Editing an antibody against a Jiangella DUF433 protein

The surface this antibody Fv covers on its target, a DUF433 domain-containing protein from Jiangella, is a run of loops bordered by short stretches of helix. Charged side chains lie among exposed hydrophobic ones. Every structure and outcome here is computed, and none has been checked by experiment.

Target sequence: MCVCHPWHTEGVNGFDRITIEPGKMGGQPCIRGHRLTVEHLLRLIGAGWSLEQVQEEFPFIEAADLQQAIAYASFSVREFHLPVKQSA

Starting design: VH: EVKLVESGGGLVKPGGSLKLSCAASGFKIRFYDESWVRQTPEKRLEWVVSIASFGSAFYLDSVKGRFTVSRDNARNILYLQMTSLRSEDTAMYFCARRGMYPGKNPEESDVWGAGTSVTVSS VL: DVLMTQTPLSLPVSLGDQASISCRSSQTLVTYEGDNDLDWFLQKPGQSPKLLIYKASNRFSGVPDRFSGSGSGTDFTLKISRVEAEDLGVYYCFQDYTDPFTFGGGTKLEIK

Predicted complex (target, then binder):
């Protein structure tokens, strides 16, 4: 398994729409310095929101932001696998 | 339309506890950052805590470990559980919603309640 | 925490005067994309604070154009071109760039 390959989100590719800033949202990854985390954005999508619905509440969001948020999350999955638990 | 109504304030002795409630109407609190803000008798404003819509809460250092923010999404209520109260916690407590960009839906983007008074006195 | 220093603490004016209120932050409030996370609020007697200006220079909906915000980085100014009676109250600058959010100490705008 090549998970131990030196490729990871910080050292391989820049995500120019993903920011990490000390003291902002607990240092979580955010969209272009706005107080919207990658987690929050992806949870809205996972709850069935369309991009248009997201943009109604977060007008700064662009399609490229979502594409990068997904790509960023994809790299995270490669490095860390949480146990999947069946919901009751 | 969009409204926040605080309750649960009162007079309490130092070391005591109170639980504040903020009932929201006209929007679903689960999708917004929500906050408690207090105004001291000296008219200083302090942002006590913010809770992200799907995430963590960020507390003023002086209240960490003593105050806990929580939500009941089904009832659309934000809570502030306060324990180990001190005289410096005496203030008017406001519930507030911060929108990311208040220019889009201005009347729904930055909403404050009228406040509930907390007095901590022996 | 970001310290927000407002001057003056009290600003007596006559109706029709210009008014200018200064706010200085202990660190830059410039975001990744060049916005400034600095807001101005007005609190009238017996009311909760109301948003006037967001992102340093944008008037909130319904705010008259006699209000203007300016500045960048650490130095910000709120100006009222011609003060009216409904403008009286306490003005607060506010930052939500970094946690915890912090307010300035307030400036009371009052009639001479």
């Amino acid at each position: 398994m090549c998970v131990c390959h030196p490729w990871h989100t910080e050292g391989v590719n820049g995500f120019d729409r993903i920011t990490i800033e000390p003291g902002k949202m607990g240092g979580q990854p955010c969209i272009r310095g706005h107080r919207l985390t990658v987690e929050h954005l992806l949870r809205l999508i996972g709850a069935g929101w369309s991009l248009e619905q997201v943009q109604e509440e977060f007008p700064f969001i662009e399609a490229a932001d979502l594409q990068q948020a997904i790509a960023y999350a994809s790299f995270s999955v490669r490095e860390f696998h949480l146990p999947v638990k069946q919901s009751a | 339309e969009v409204k926040l109504v605080e309750s649960g304030g009162g007079l309490v002795k130092p070391g005591g506890s109170l639980k504040l409630s903020c009932a929201a109407s006209g929007f679903k609190i689960r999708f917004y950052d929500e906050s408690w803000v207090r105004q001291t008798p000296e008219k200083r404003l302090e942002w006590v805590v913010s809770i992200a819509s799907f995430g963590s809460a960020f507390y003023l250092d002086s209240v960490k470990g003593r105050f806990t923010v929580s939500r009941d999404n089904a009832r659309n209520i934000l809570y502030l559980q306060m324990t180990s109260l001190r005289s410096e916690d005496t203030a008017m407590y406001f519930c507030a919603r911060r929108g990311m960009y208040p220019g889009k839906n201005p009347e729904e983007s930055d909403v404050w309640g009228a406040g509930t008074s907390v007095t901590v006195s022996s | 925490d970001v310290l927000m220093t407002q001057t003056p603490l009290s600003l007596p004016v006559s109706l029709g005067d210009q008014a200018s209120i200064s706010c200085r932050s202990s660190q830059t409030l410039v975001t990744y994309e060049g916005d400034n996370d600095l807001d101005w609020f007005l609190q009238k007697p017996g009311q909760s604070p109301k948003l006037l200006i967001y992102k340093a220079s944008n008037r909130f909906s319904g705010v008259p154009d006699r209000f203007s915000g300016s500045g960048s980085g650490t130095d910000f100014t709120l100006k009222i071109s011609r003060v009216e009676a409904e403008d009286l109250g306490v003005y607060y600058c506010f930052q939500d760039y970094t946690d915890p959010f912090t307010f300035g100490g307030g400036t009371k705008l009052e009639i001479k």

Numbering runs sequentially along each chain, and antibody residues and edits are marked VH or VL. At the start, VH covers the helical side, with VH Phe31 against target Leu44 and Trp49, while VL lies over the loops. Target Arg35 sits between the chains, paired with VL Asp99. Each design is built on the running best and compared with it.

The first design combines VH F54D and VH M100D. VH Phe54 rests on target His40, Arg43 and Leu44, and VH Met100 on target Arg35 and Phe58. The predicted association deteriorates, and no reliable pose emerges. Despite the nearby arginines, putting charges against leucine and phenylalanine is probably costly, though either edit could be responsible.

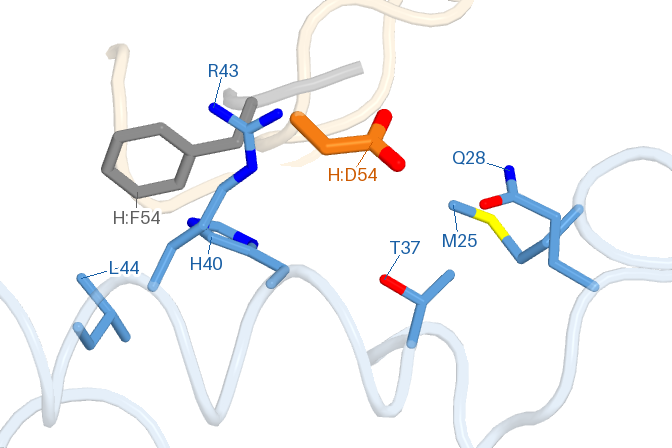
VH F54D beside target His40, Arg43 and Leu44, with the old side chain gray, the new one orange and target residues blue. Here and below, any dashes link polar atoms that lie close in one sampled model; a bond that most other predictions lack is treated as absent in the text.

VL Y32V replaces a tyrosine that hydrogen-bonds to the backbone of target Asp16 and lies against Thr19 and Arg32. The modelled hold loosens, and the antibody cannot be placed with confidence. Valine has neither the reach nor the hydroxyl, which likely explains the loss.

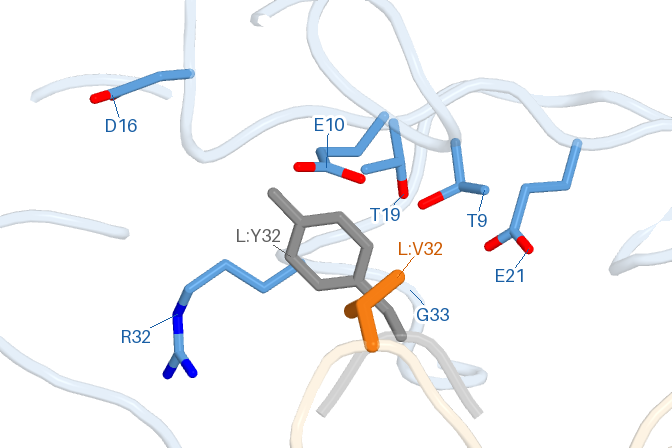
VL Y32V with target Asp16, Thr19 and Arg32.

Next come VH F54L and VL E33P. VH Phe54 covers the helix at target His40, while VL Glu33 forms a salt bridge with target Arg32 and a hydrogen bond to His34. Predicted affinity falls steeply, leaving the pose uncertain. Proline can make neither polar contact and leucine offers less surface than a ring, but their effects cannot be separated.

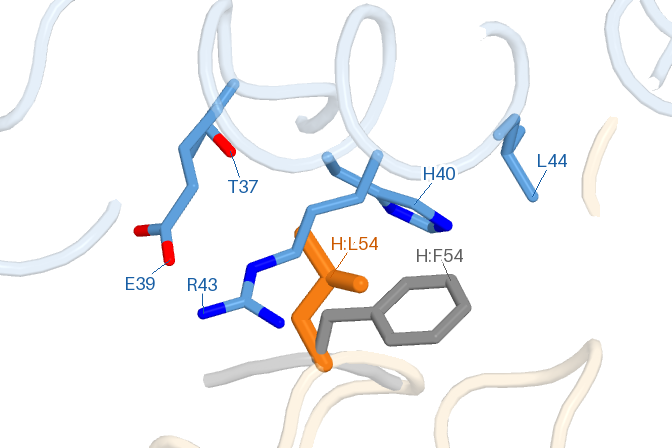
VH F54L near target His40, Arg43 and Leu44, with the variant laid onto the earlier pose.

VH S56T alters a serine that only grazes target Gln28. Think of it as neutral for predicted binding, so the running best stands. The threonine finds no lasting contact, as one might expect at the rim of an interface.

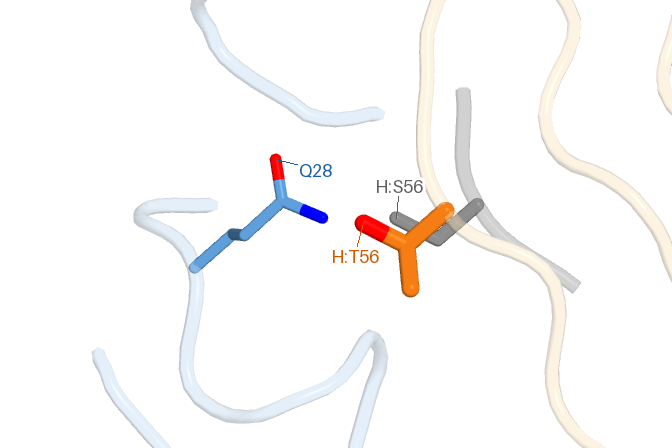
VH S56T near target Gln28.

VH N105S is paired with VL E33R. The asparagine brushes target Glu56, and the glutamate engages target Arg32 and His34. Computed binding trails the running best by a wide margin, with no trustworthy pose. An arginine facing Arg32 turns attraction into repulsion and is the likelier culprit, although it is not tested alone.

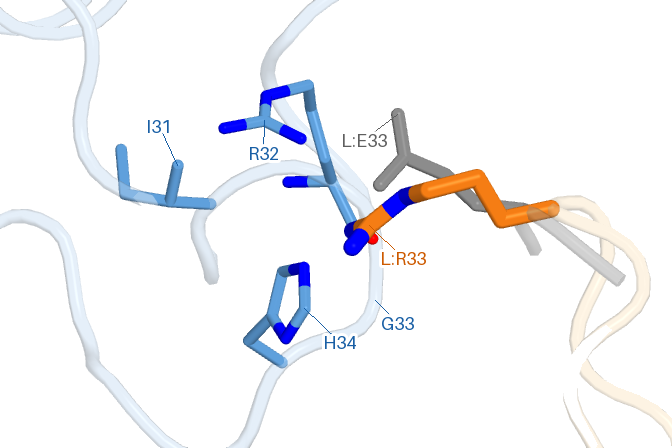
VL E33R near target Arg32 and His34, with the variant laid onto the earlier pose.

VH Y101L changes a tyrosine that hydrogen-bonds to target His34 and leans on Pro59 and Phe60. The predicted association seems to hold, and the edit is not kept. Leucine just reaches Pro59. Elsewhere, VH Phe54 leaves target Leu44 and the VH Phe31 backbone gains a hydrogen bond to target His40. The tyrosine's contacts appear dispensable, perhaps because the interface adjusts.

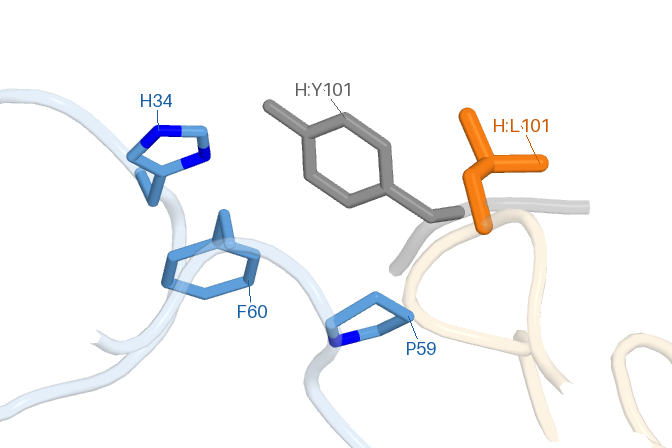
VH Y101L with target His34, Pro59 and Phe60.

VH Y101I with VL E33V replaces both residues that hydrogen-bond to target His34, including the partner of Arg32. The modelled hold loosens sharply, and no dependable pose remains. Since leucine is tolerated at VH 101, suspicion falls on losing the glutamate, though isoleucine branches closer to the backbone and may fit differently.

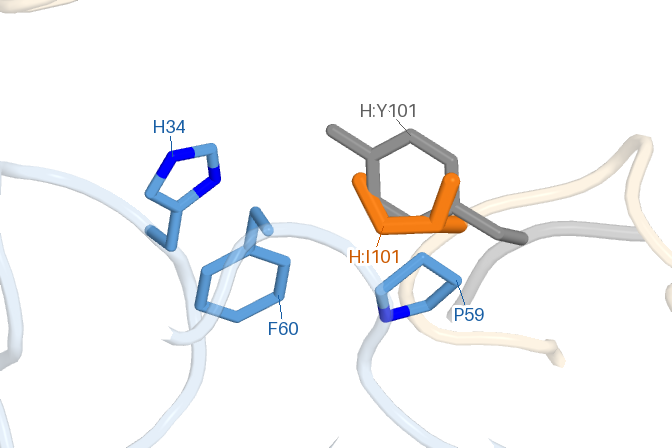
VH Y101I with target His34, Pro59 and Phe60.

VH Y32L and VH F58L exchange two aromatics, the first hydrogen-bonded to target Glu57 and the second lying over target Met25 and Gly26. There is a large loss of predicted affinity, and the docking is unresolved. Leucine supplies neither a hydroxyl nor a flat face, and either absence could matter.

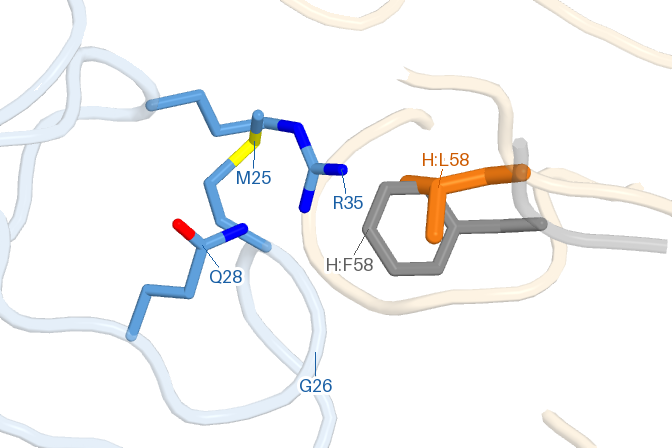
VH F58L with target Met25 and Gly26.

VL Y97K replaces a tyrosine that hydrogen-bonds to target Glu21 and sits against Lys24. This is an upgrade to predicted binding and becomes the running best. The lysine makes only glancing contact with target Gly23, Lys24 and Arg35, while VL Asp99 settles against Gly23. No salt bridge to Glu21 appears, and the contacts do not really explain the gain.

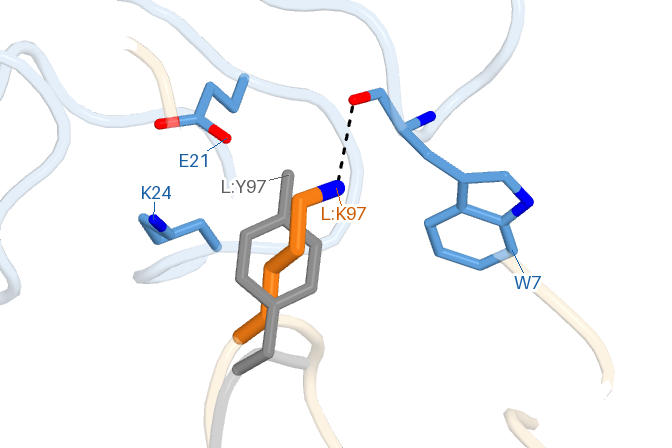
VL Y97K with target Glu21 and Lys24.

VH M100P edits a methionine that now touches target Arg35, Phe58 and Phe60. Computed binding surpasses the running best, and the proline is carried forward with VL Lys97. It nestles against target Glu57, Phe58 and Phe60. VH Lys104 gains a salt bridge and a backbone hydrogen bond with target Glu56, and the VL Asp96 backbone bonds to target Arg35, although VH Tyr101 leaves target Pro59. Proline may steady the third VH loop in a shape that suits this patch.

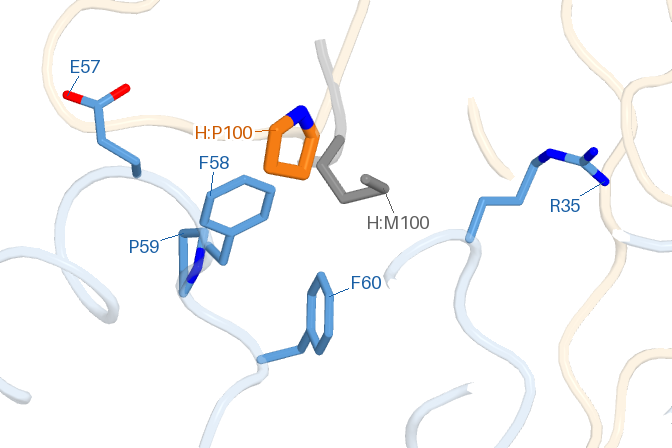
VH M100P with target Arg35, Glu57, Phe58 and Phe60.

VH P100I then replaces that proline, with its contacts to target Glu57, Phe58 and Phe60. The predicted association deteriorates, so proline stays. Isoleucine makes no consistent contact, VH Lys104 loses both links to target Glu56, and a backbone bond from VL Lys97 to target Arg35 disappears. Hydrophobicity alone seems insufficient here, and shape probably counts.

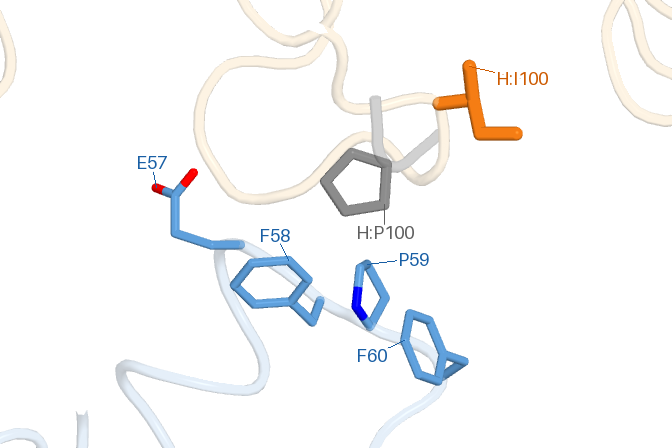
VH P100I with target Glu57, Phe58 and Phe60.

VL F101Y adds a hydroxyl to a ring resting on target Arg35. The modelled hold loosens, and the edit is dropped. The ring still meets Arg35, and new contacts even appear, including a salt bridge from VL Asp37 to target Lys24 and a hydrogen bond from VL Asp99 to the target Gly26 backbone. These leave the decline unexplained, though burying a hydroxyl may carry a cost.

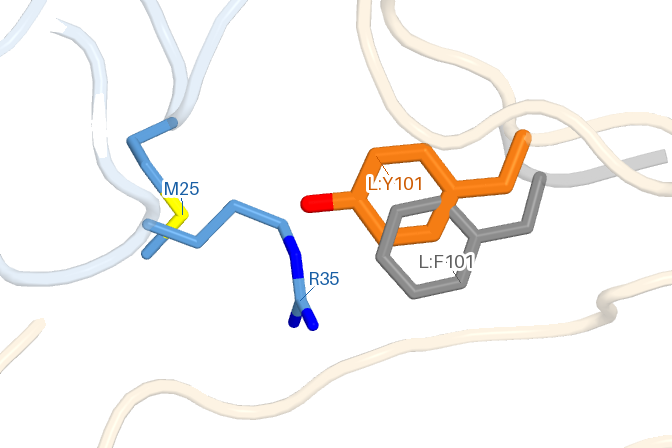
VL F101Y with target Met25 and Arg35.

VH I29Y and VH G99A change two residues with no persistent target contact. Predicted affinity rises, and both join the running best. The pose shifts, and VH Tyr29 lies against target Glu57, which also takes hydrogen bonds from the backbones of VH Arg30 and Phe31. VH Tyr32 gives up its bond to Glu57, and VH Phe31 leaves target His40 and Ala47. The gain may come from this new seating around Glu57. VH Ala99 stays off the target but could shape its loop, so neither edit earns sole credit.

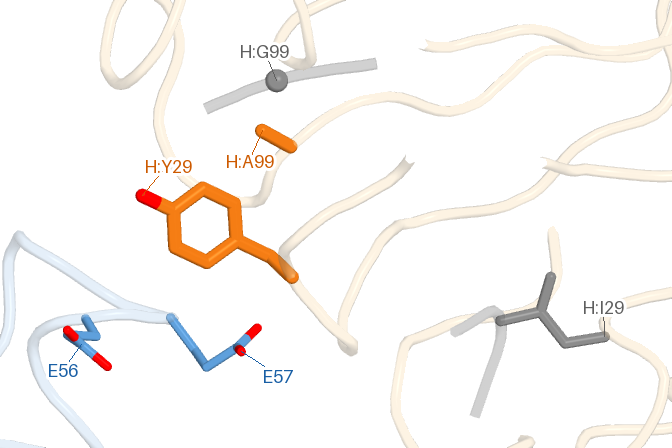
VH I29Y and VH G99A with target Glu56 and Glu57, the old binder laid onto the new pose.

VH P100F changes a proline that, in the shifted pose, touches only target Phe58. Think of it as an even trade for predicted binding, with proline retained. The phenylalanine spans target Arg35, Phe58 and Phe60, so broader packing may make up for the lost rigidity.

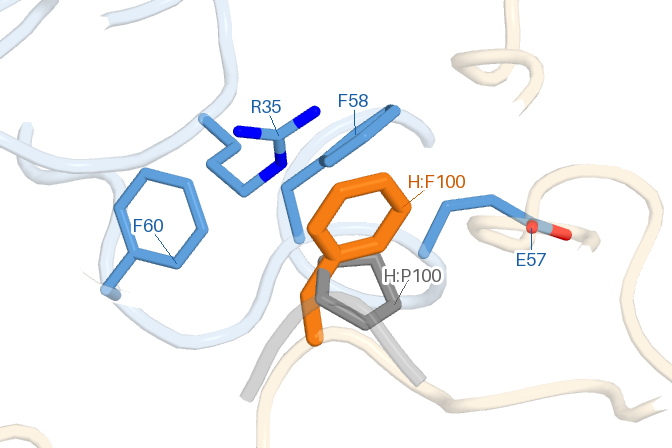
VH P100F with target Arg35, Phe58 and Phe60.

VH S56H comes with VL T98L. The serine skims target Gln28, and the threonine sits against target Gly23. Computed binding resembles the running best, and neither edit is kept. The histidine meets target Met25 and bonds to the Gly26 backbone, while the leucine scarcely reaches target Pro22 and Gly23. VH Ala52 and Phe58 lose target Met25, and VH Tyr101 loses target His34, so gains and losses plausibly cancel.

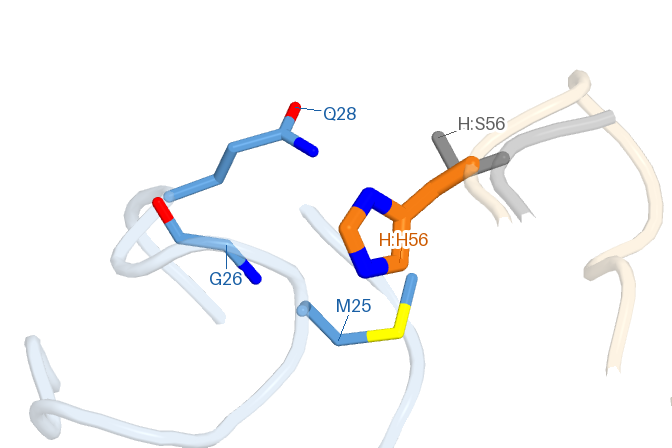
VH S56H with target Met25, Gly26 and Gln28.

The best design overall carries VL Y97K with VH M100P, I29Y and G99A. Its modelled interface is confident, and its predicted binding is far better than at the start.

Final design: VH: EVKLVESGGGLVKPGGSLKLSCAASGFKYRFYDESWVRQTPEKRLEWVVSIASFGSAFYLDSVKGRFTVSRDNARNILYLQMTSLRSEDTAMYFCARRAPYPGKNPEESDVWGAGTSVTVSS VL: DVLMTQTPLSLPVSLGDQASISCRSSQTLVTYEGDNDLDWFLQKPGQSPKLLIYKASNRFSGVPDRFSGSGSGTDFTLKISRVEAEDLGVYYCFQDKTDPFTFGGGTKLEIK

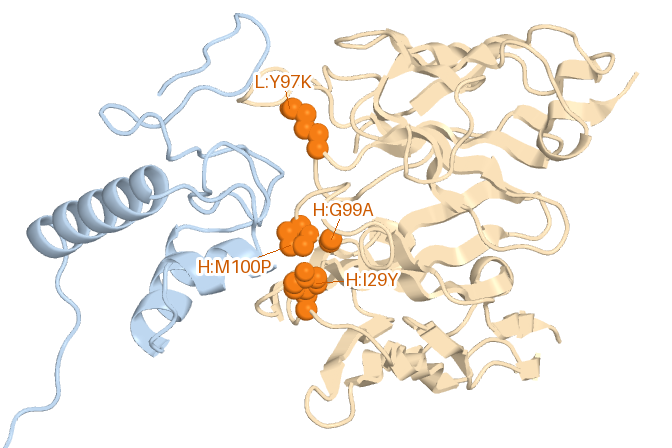
The whole final complex, with the target pale blue, the binder pale orange and side chains that differ from the start as orange spheres.

Against this target, the predictions favor acidic partners for its arginines: VL Glu33 for Arg32, and VL Asp99 and VH Asp33 for Arg35. They favor aromatics over its exposed hydrophobic residues, with VH Phe31 and Phe54 on the Leu44 patch and VH Phe58 on Met25, although VH 54 and 58 are only changed alongside other edits. VL Tyr32 suits the loop around target Asp16, and VL Lys97 outperforms tyrosine. Target Glu57 is best met by the backbone of the first VH loop, as seen with VH Tyr29 and Ala99 together. VH 100 does well with proline or phenylalanine against target Phe58, while VH 56 and 101 allow some latitude.

The predictions argue against valine at VL 32, tyrosine at VL 101, isoleucine at VH 100 and aspartates placed together at VH 54 and 100. Replacing VL Glu33 looks especially risky, since every design that does so, always with a second edit, is predicted to bind far worse.